Client: What surface does the binder cover?

Consultant: A largely hydrophobic, mostly helical patch on a DCC family thiol-disulfide oxidoreductase from Flavobacterium ammonificans. All structures and effects here are predictions, with no binding measurements behind them.

Client: These are the sequences.

Target: MQHLPQHKKIILFDGLCNLCDATVQFIIKRDTKDVFRFVSLQSDLGRELLQKLPIEFQLTDSAILYESEKVFFYKSQAFFEIVKSIGGIYYCLLIFKLLPNTITNAVYDFIAKNRYRWWGKKESCLVPSKDLQSKFLG

Starting minibinder, our first reference: PPAYAAALVAQVAAVLEVRREERRVGKKKGKEERERAVTKTATKAMLKAFFFLAYLDDLLDEERKKN

Predicted complex (target, then binder):
């Protein structure tokens, strides 16, 4: 088992995606409790963690929120858990949980399949600034 | 506070818009056509609701900086 920081929530993200890059920056700015850490799915650690998850997570083109060996989320459920942790005015977004998961996941999938077309793709993963490097595990 | 009330109203309005679209399309044939129409409406509503919250968050931060 890899040595992961205790009491932190790990977000597995697409390091080649500009939308994901912007989303990571958004979360870091608002993570006042310092509970999030980030792992690129293109990193060795990201691939290793992904392989330990149920097959549905491995086959899905989605960011993943890993909280523990038994608690992990993808698609809209990961989004809602991140929003819950950030809190504040963003807590109002949880009202969308009143919609069926089929709809919220379809929204997630629609955005995800168009993420490169709408926001662009990097040729290589960007290295985070020195101020933020401690929040990235791979 | 008034910003939080505005935020909640906007999010509720977005949910109601999606439910209205579900009812409109629910009378149509074909699961795929229904899902596509509802997904497009829901995507627009949820993105608009999110960016409204980001806008309010920025305004609240600017108010704190003035004081």
């Amino acid at each position: 088992m890899q040595h992961l920081p205790q009491h932190k929530k790990i977000i597995l993200f697409d390091g080649l995606c500009n939308l994901c890059d912007a989303t990571v920056q958004f979360i870091i700015k608002r993570d006042t409790k310092d509970v999030f850490r980030f792992v690129s799915l293109q990193s060795d650690l990201g691939r290793e963690l992904l392989q330990k998850l149920p097959i549905e997570f491995q086959l899905t083109d989605s960011a993943i929120l890993y909280e523990s060996e038994k608690v992990f989320f993808y698609k809209s459920q990961a989004f809602f858990e991140i929003v819950k942790s950030i809190g504040g005015i963003y807590y109002c977004l949880l009202i969308f949980k009143l919609l069926p998961n089929t709809i919220t996941n379809a929204v997630y999938d629609f955005i995800a399949k168009n993420r490169y077309r709408w926001w662009g793709k990097k040729e290589s993963c960007l290295v985070p600034s020195k101020d933020l490097q401690s929040k990235f595990l791979g | 506070p008034p910003a939080y009330a505005a935020a909640l109203v906007a999010q509720v309005a977005a949910v109601l818009e999606v439910r209205r679209e579900e009812r409109r399309v629910g009378k149509k044939k074909g699961k795929e056509e229904r899902e596509r129409a509802v997904t497009k409406t829901a995507t627009k509503a949820m993105l608009k609701a999110f960016f409204f919250l980001a806008y309010l968050d920025d305004l609240l931060d600017e108010e704190r900086k003035k004081n």

What does K to F at position 40 of the binder do?

Consultant: Predicted binding is about the same, so the reference stays. Neither side chain at this helix 2 position makes steady contact with the target.

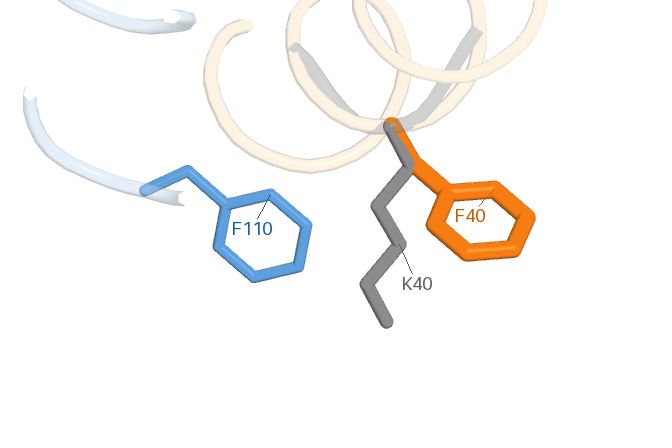
K to F at position 40 near target F110, with the old side chain gray, the new one orange and target residues blue. Here and below, any dashes link polar atoms that lie close in one sampled model; the discussion ignores those that don't recur across predictions.

Client: And T to W at position 43 with D to N at position 57?

Consultant: That variant is predicted to bind far worse, with no reliable pose. In the reference's helix 2, T43 sits against target V107, F110 and I111, while D57 forms a salt bridge with target R30 and a hydrogen bond to Y90. Added bulk or lost charge could be responsible.

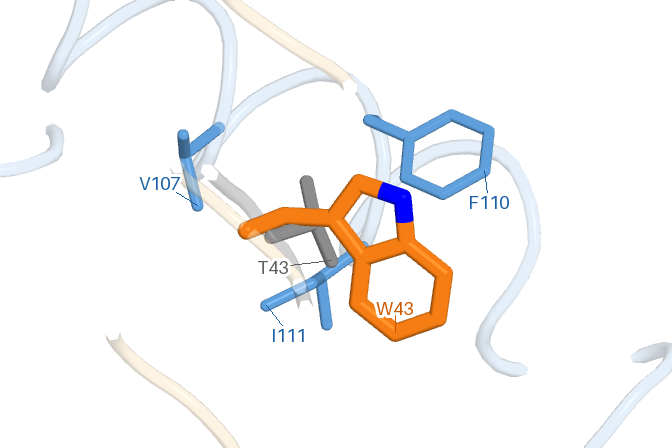
T to W at position 43, with target V107, F110 and I111.

Client: What about L to I at position 8 with A to V at position 54?

Consultant: It is a better predicted binder and becomes the reference. On helix 1, L8 only grazes target C92, whereas I8 rests on I95. On helix 2, V54 lightly touches target F26 as well as Y90. Branched side chains may fit more snugly, but the credit is shared.

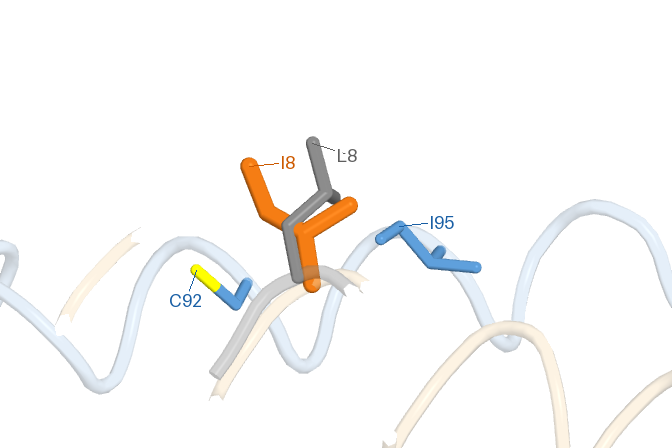
L to I at position 8, with target C92 and I95.

Client: Q to A at position 11?

Consultant: This is predicted to bind better and is carried forward. Q11, on helix 1, lies against target C92 and I95; alanine keeps only I95. Removing a polar amide from a greasy surface may outweigh the lost contact.

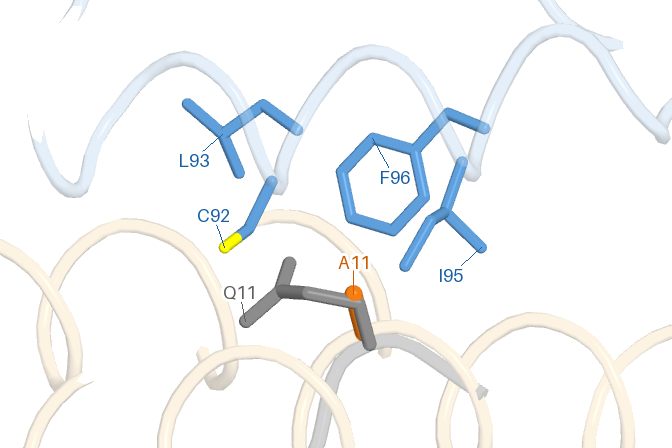
Q to A at position 11, with target C92, L93, I95 and F96.

Client: L to V at position 53 with V to I at position 54?

Consultant: Predicted binding hardly moves, and neither is kept. V53 holds leucine's contacts with target I89, Y90 and L93. I54 settles against target F26, which valine only brushes, without evident gain.

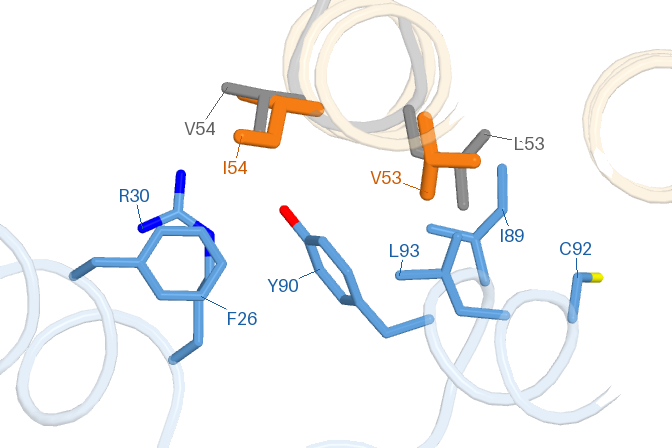
L to V at position 53 and V to I at position 54, with target F26, I89, Y90 and L93.

Client: R to V at position 19 with A to Q at position 42?

Consultant: The pair is predicted to bind far worse. R19, on helix 1, hydrogen-bonds to the backbone of target L98, which valine's side chain cannot do. Q42, on helix 2, skims target I103 and V107 as alanine does, but brings a polar group near them. Either could hurt.

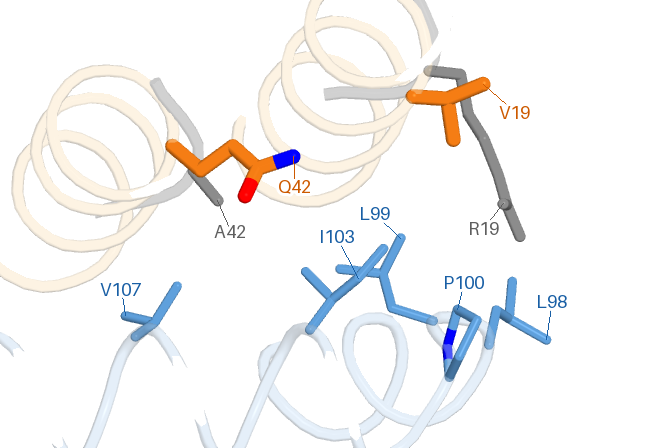
R to V at position 19 and A to Q at position 42, with target L98, L99, I103 and V107.

Client: T to W at position 43 with M to Y at position 46?

Consultant: A far poorer predicted binder results. W43 keeps target F110 and reaches W118, but gives up V107 and I111. Y46 adds target L99 to methionine's F96 and V107. Binder I8 and V18 lose contacts too, suggesting that the larger rings unseat the helices.

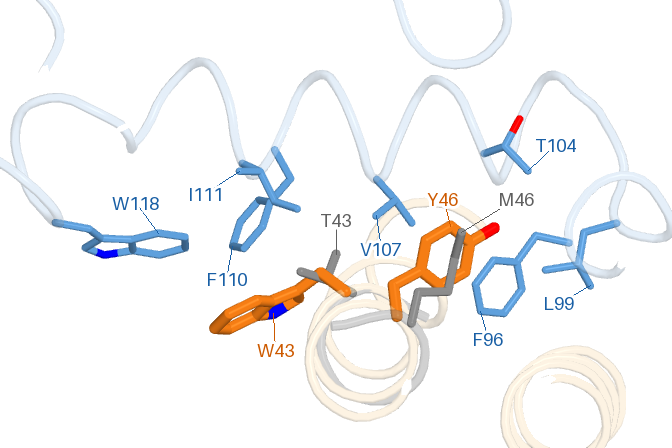
M to Y at position 46 and T to W at position 43, with target F96, L99, V107, F110, I111 and W118.

Client: K to M at position 28 with K to F at position 40?

Consultant: This variant is predicted to bind better and becomes the reference. Loop position 28 has no steady target contact before or after, and F40 loses lysine's faint touch on target F110. Binder E22 gains contact with target I103, but the contacts don't really explain the improvement.

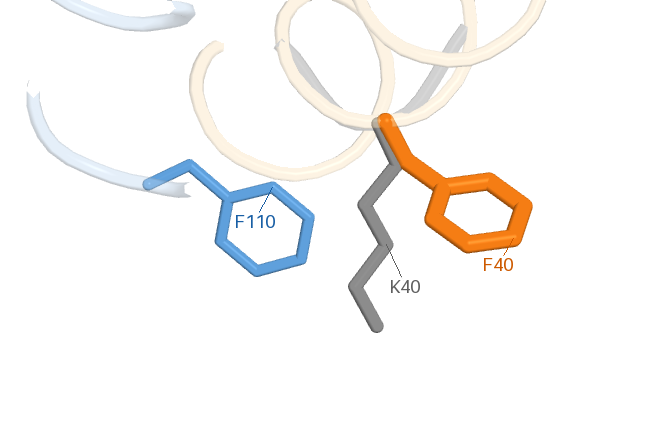
K to F at position 40, with target F110.

Client: A to L at position 7?

Consultant: Alone, it makes a far poorer predicted binder. A7, on helix 1, nestles against target I89 and C92; leucine keeps only C92. Binder Y4 loses target G88 and its hydrogen bond to the I89 backbone. Leucine probably wedges this end away, and new salt bridges from binder D58 to target K29 and R30 don't compensate.

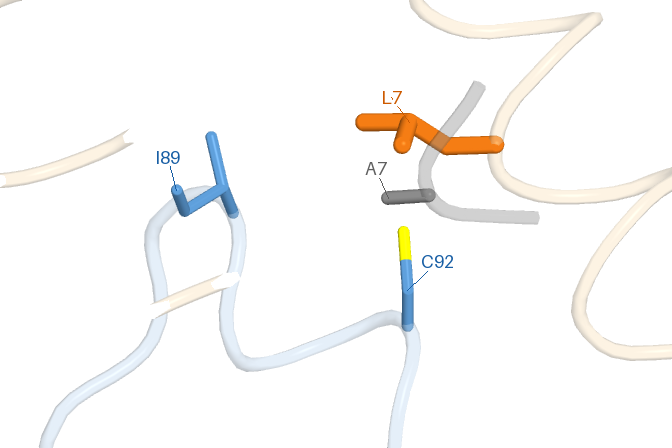
A to L at position 7, with target I89 and C92.

Client: A to I at position 42 with F to W at position 50?

Consultant: Predicted binding is far worse, and no trustworthy pose emerges. In the reference, A42 lies just beside target I103 and V107, and F50 rests on target F26 and L93. Either enlargement could crowd helix 2.

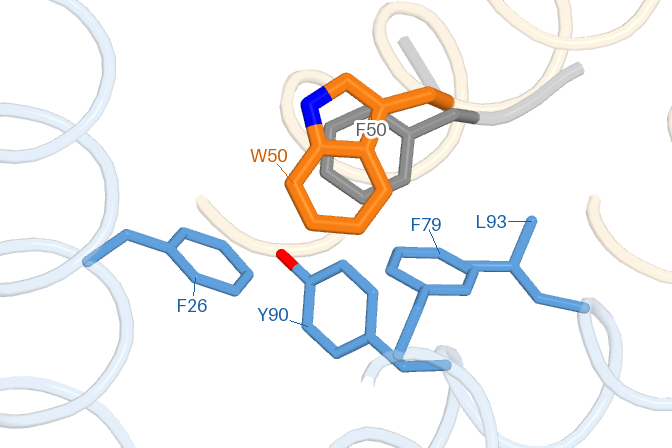
F to W at position 50, with target F26, F79, Y90 and L93.

Client: A to F at position 3 with V to L at position 15?

Consultant: Together they are predicted to bind worse. F3 loses alanine's light touch on target I89. L15 keeps valine's contacts with target I95 and L99 but drops F96. Binder Y4, A7 and I8 also lose interactions, so helix 1 may shift.

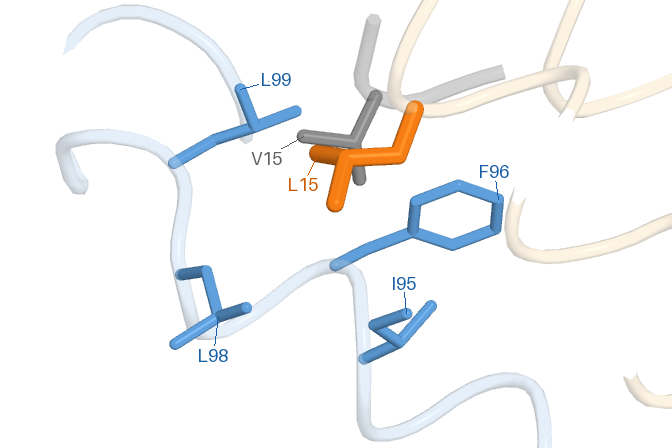
V to L at position 15, with target I95, F96, L98 and L99.

Client: V to I at position 54 alone?

Consultant: It is predicted to bind about equally, so V54 stays. The side chain trades target Y90 for F26, apparently an even exchange between aromatic partners.

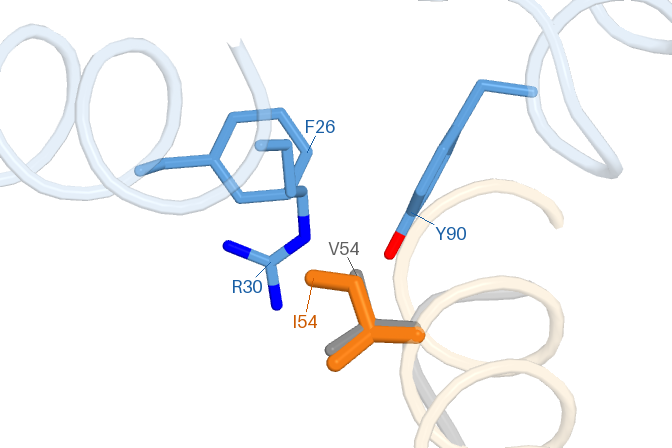
V to I at position 54, with target F26, R30 and Y90.

Client: V to D at position 38 with D to L at position 57?

Consultant: This is a far poorer predicted binder, lacking a dependable pose. Aspartate puts charge where V38, on helix 2, meets hydrophobic target I103. Leucine cannot make D57's bonds to target R30 and Y90. Either mismatch might suffice.

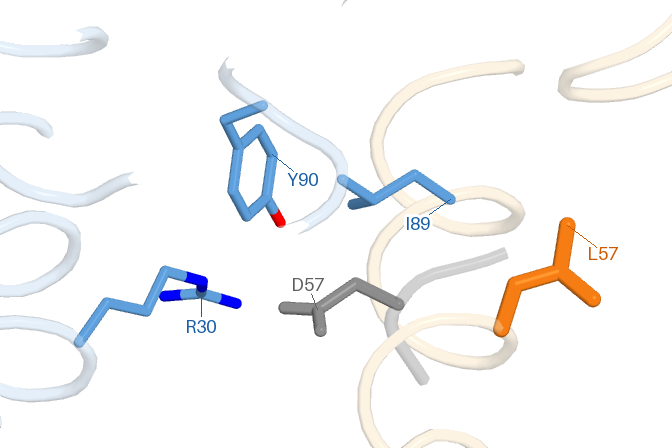
D to L at position 57, laid onto the reference's pose, with target R30, I89 and Y90.

Client: A to I at position 11?

Consultant: Predicted binding is essentially unchanged, and alanine stays. Isoleucine reaches target C92, L93 and F96 besides I95, but binder V12 and V15 lose I95, perhaps cancelling the gain. This suggests that glutamine's drawback is polarity more than size.

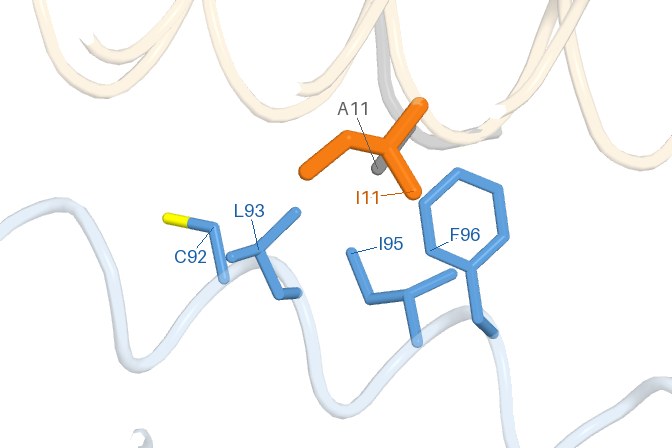
A to I at position 11, with target C92, L93, I95 and F96.

Client: L to V at position 53 alone?

Consultant: The variant is predicted to bind comparably, and leucine stays. Both touch target I89, Y90 and L93, so a shorter hydrophobic side chain seems sufficient.

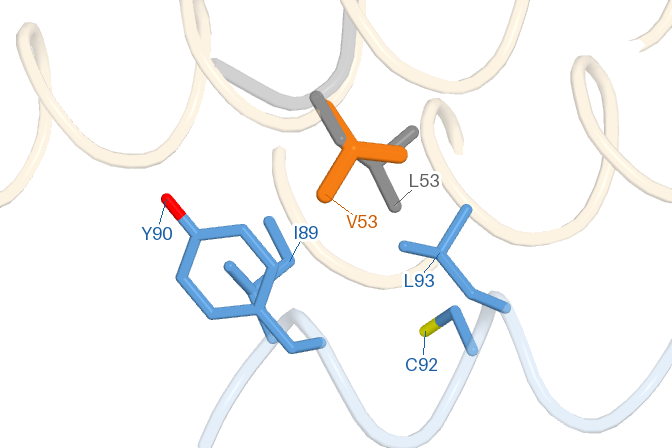
L to V at position 53, with target I89, Y90, C92 and L93.

Client: And A to S at position 49 with L to V at position 53?

Consultant: Predicted binding stays level, and neither is adopted. S49 meets target F96 as alanine does, and V53 keeps leucine's partners. A small hydroxyl appears tolerable here.

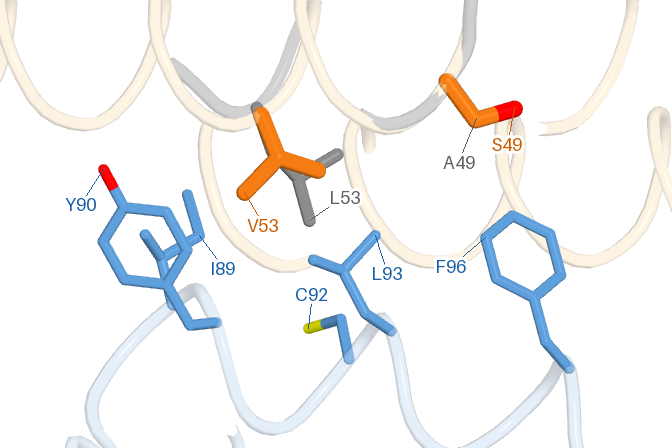
L to V at position 53 and A to S at position 49, with target I89, Y90, L93 and F96.

Client: A to F at position 7 with A to Y at position 42?

Consultant: It is predicted to bind far worse, with no credible pose. Rings replace methyl groups facing target I89 and C92 at one end, and I103 and V107 at the other. Crowding would fit the leucine result at position 7, though either substitution could contribute.

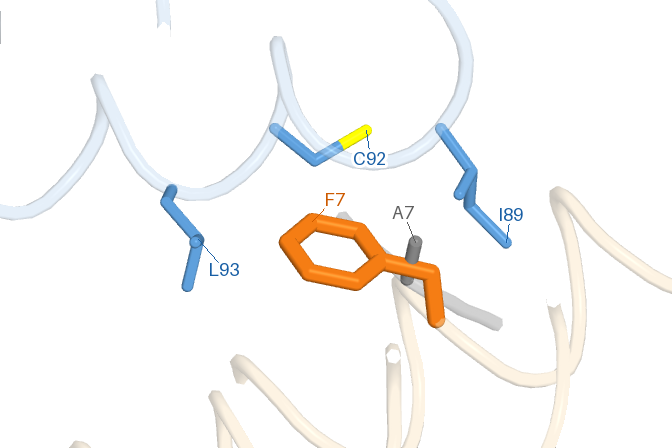
A to F at position 7, with target I89, C92 and L93.

Client: A to M at position 14 with L to I at position 56?

Consultant: Predicted binding is far poorer. Position 14, on helix 1, still meets target F96, and position 56, on helix 2, still meets I89. However, binder V18 loses target I103 and binder F50 loses L93. The new shapes may disturb the fit, but the cause is uncertain.

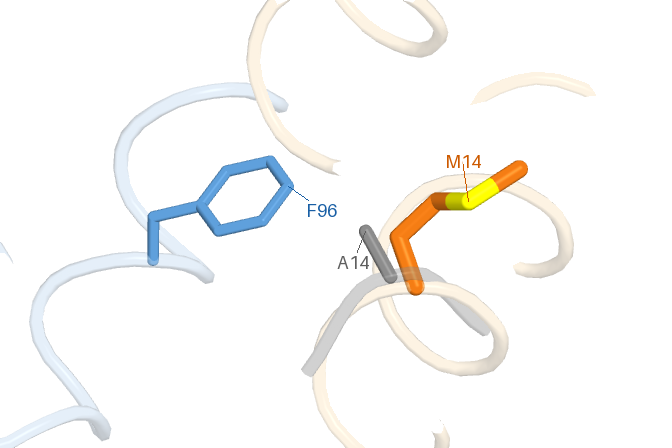
A to M at position 14, with target F96.

Client: A to L at position 6?

Consultant: It is an equivalent predicted binder and isn't kept. Neither residue at this helix 1 position steadily touches the target.

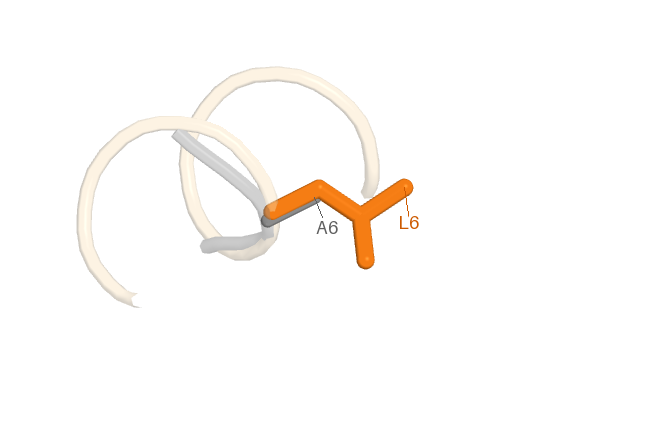
A to L at position 6, with no target residue close enough to draw.

Client: Which design is best overall?

Consultant: The current reference, predicted to bind far better than the start. It carries I8, A11, M28, F40 and V54: PPAYAAAIVAAVAAVLEVRREERRVGKMKGKEERERAVTFTATKAMLKAFFFLVYLDDLLDEERKKN

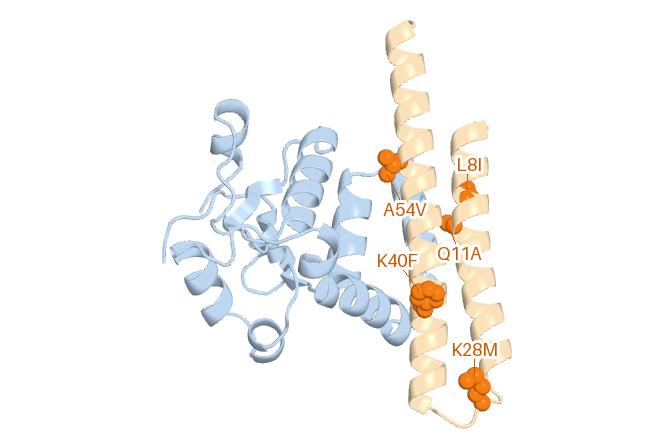
The final complex, with the target pale blue, the binder pale orange and side chains that differ from the start as orange spheres.

Client: What does this target want from a binder?

Consultant: The predictions favor two helices lying close against its hydrophobic ridge from I89 to I111. On binder helix 1, that means small A7, nonpolar alanine or isoleucine at 11, and I8, V12, A14, V15 and V18 along target I95, F96 and L99. On helix 2, they favor keeping V38, A42, T43, M46 and F50, with leucine or valine at 53 and valine or isoleucine at 54.

Binder Y4 and R19 supply hydrogen bonds to the target's backbone, and D57 pairs with target R30 and Y90. The predictions argue most clearly against bulk at position 7. They also caution against enlarging 14, 15, 42, 43, 46 or 50, charging 38, or replacing R19 or D57, though that evidence comes only from paired substitutions.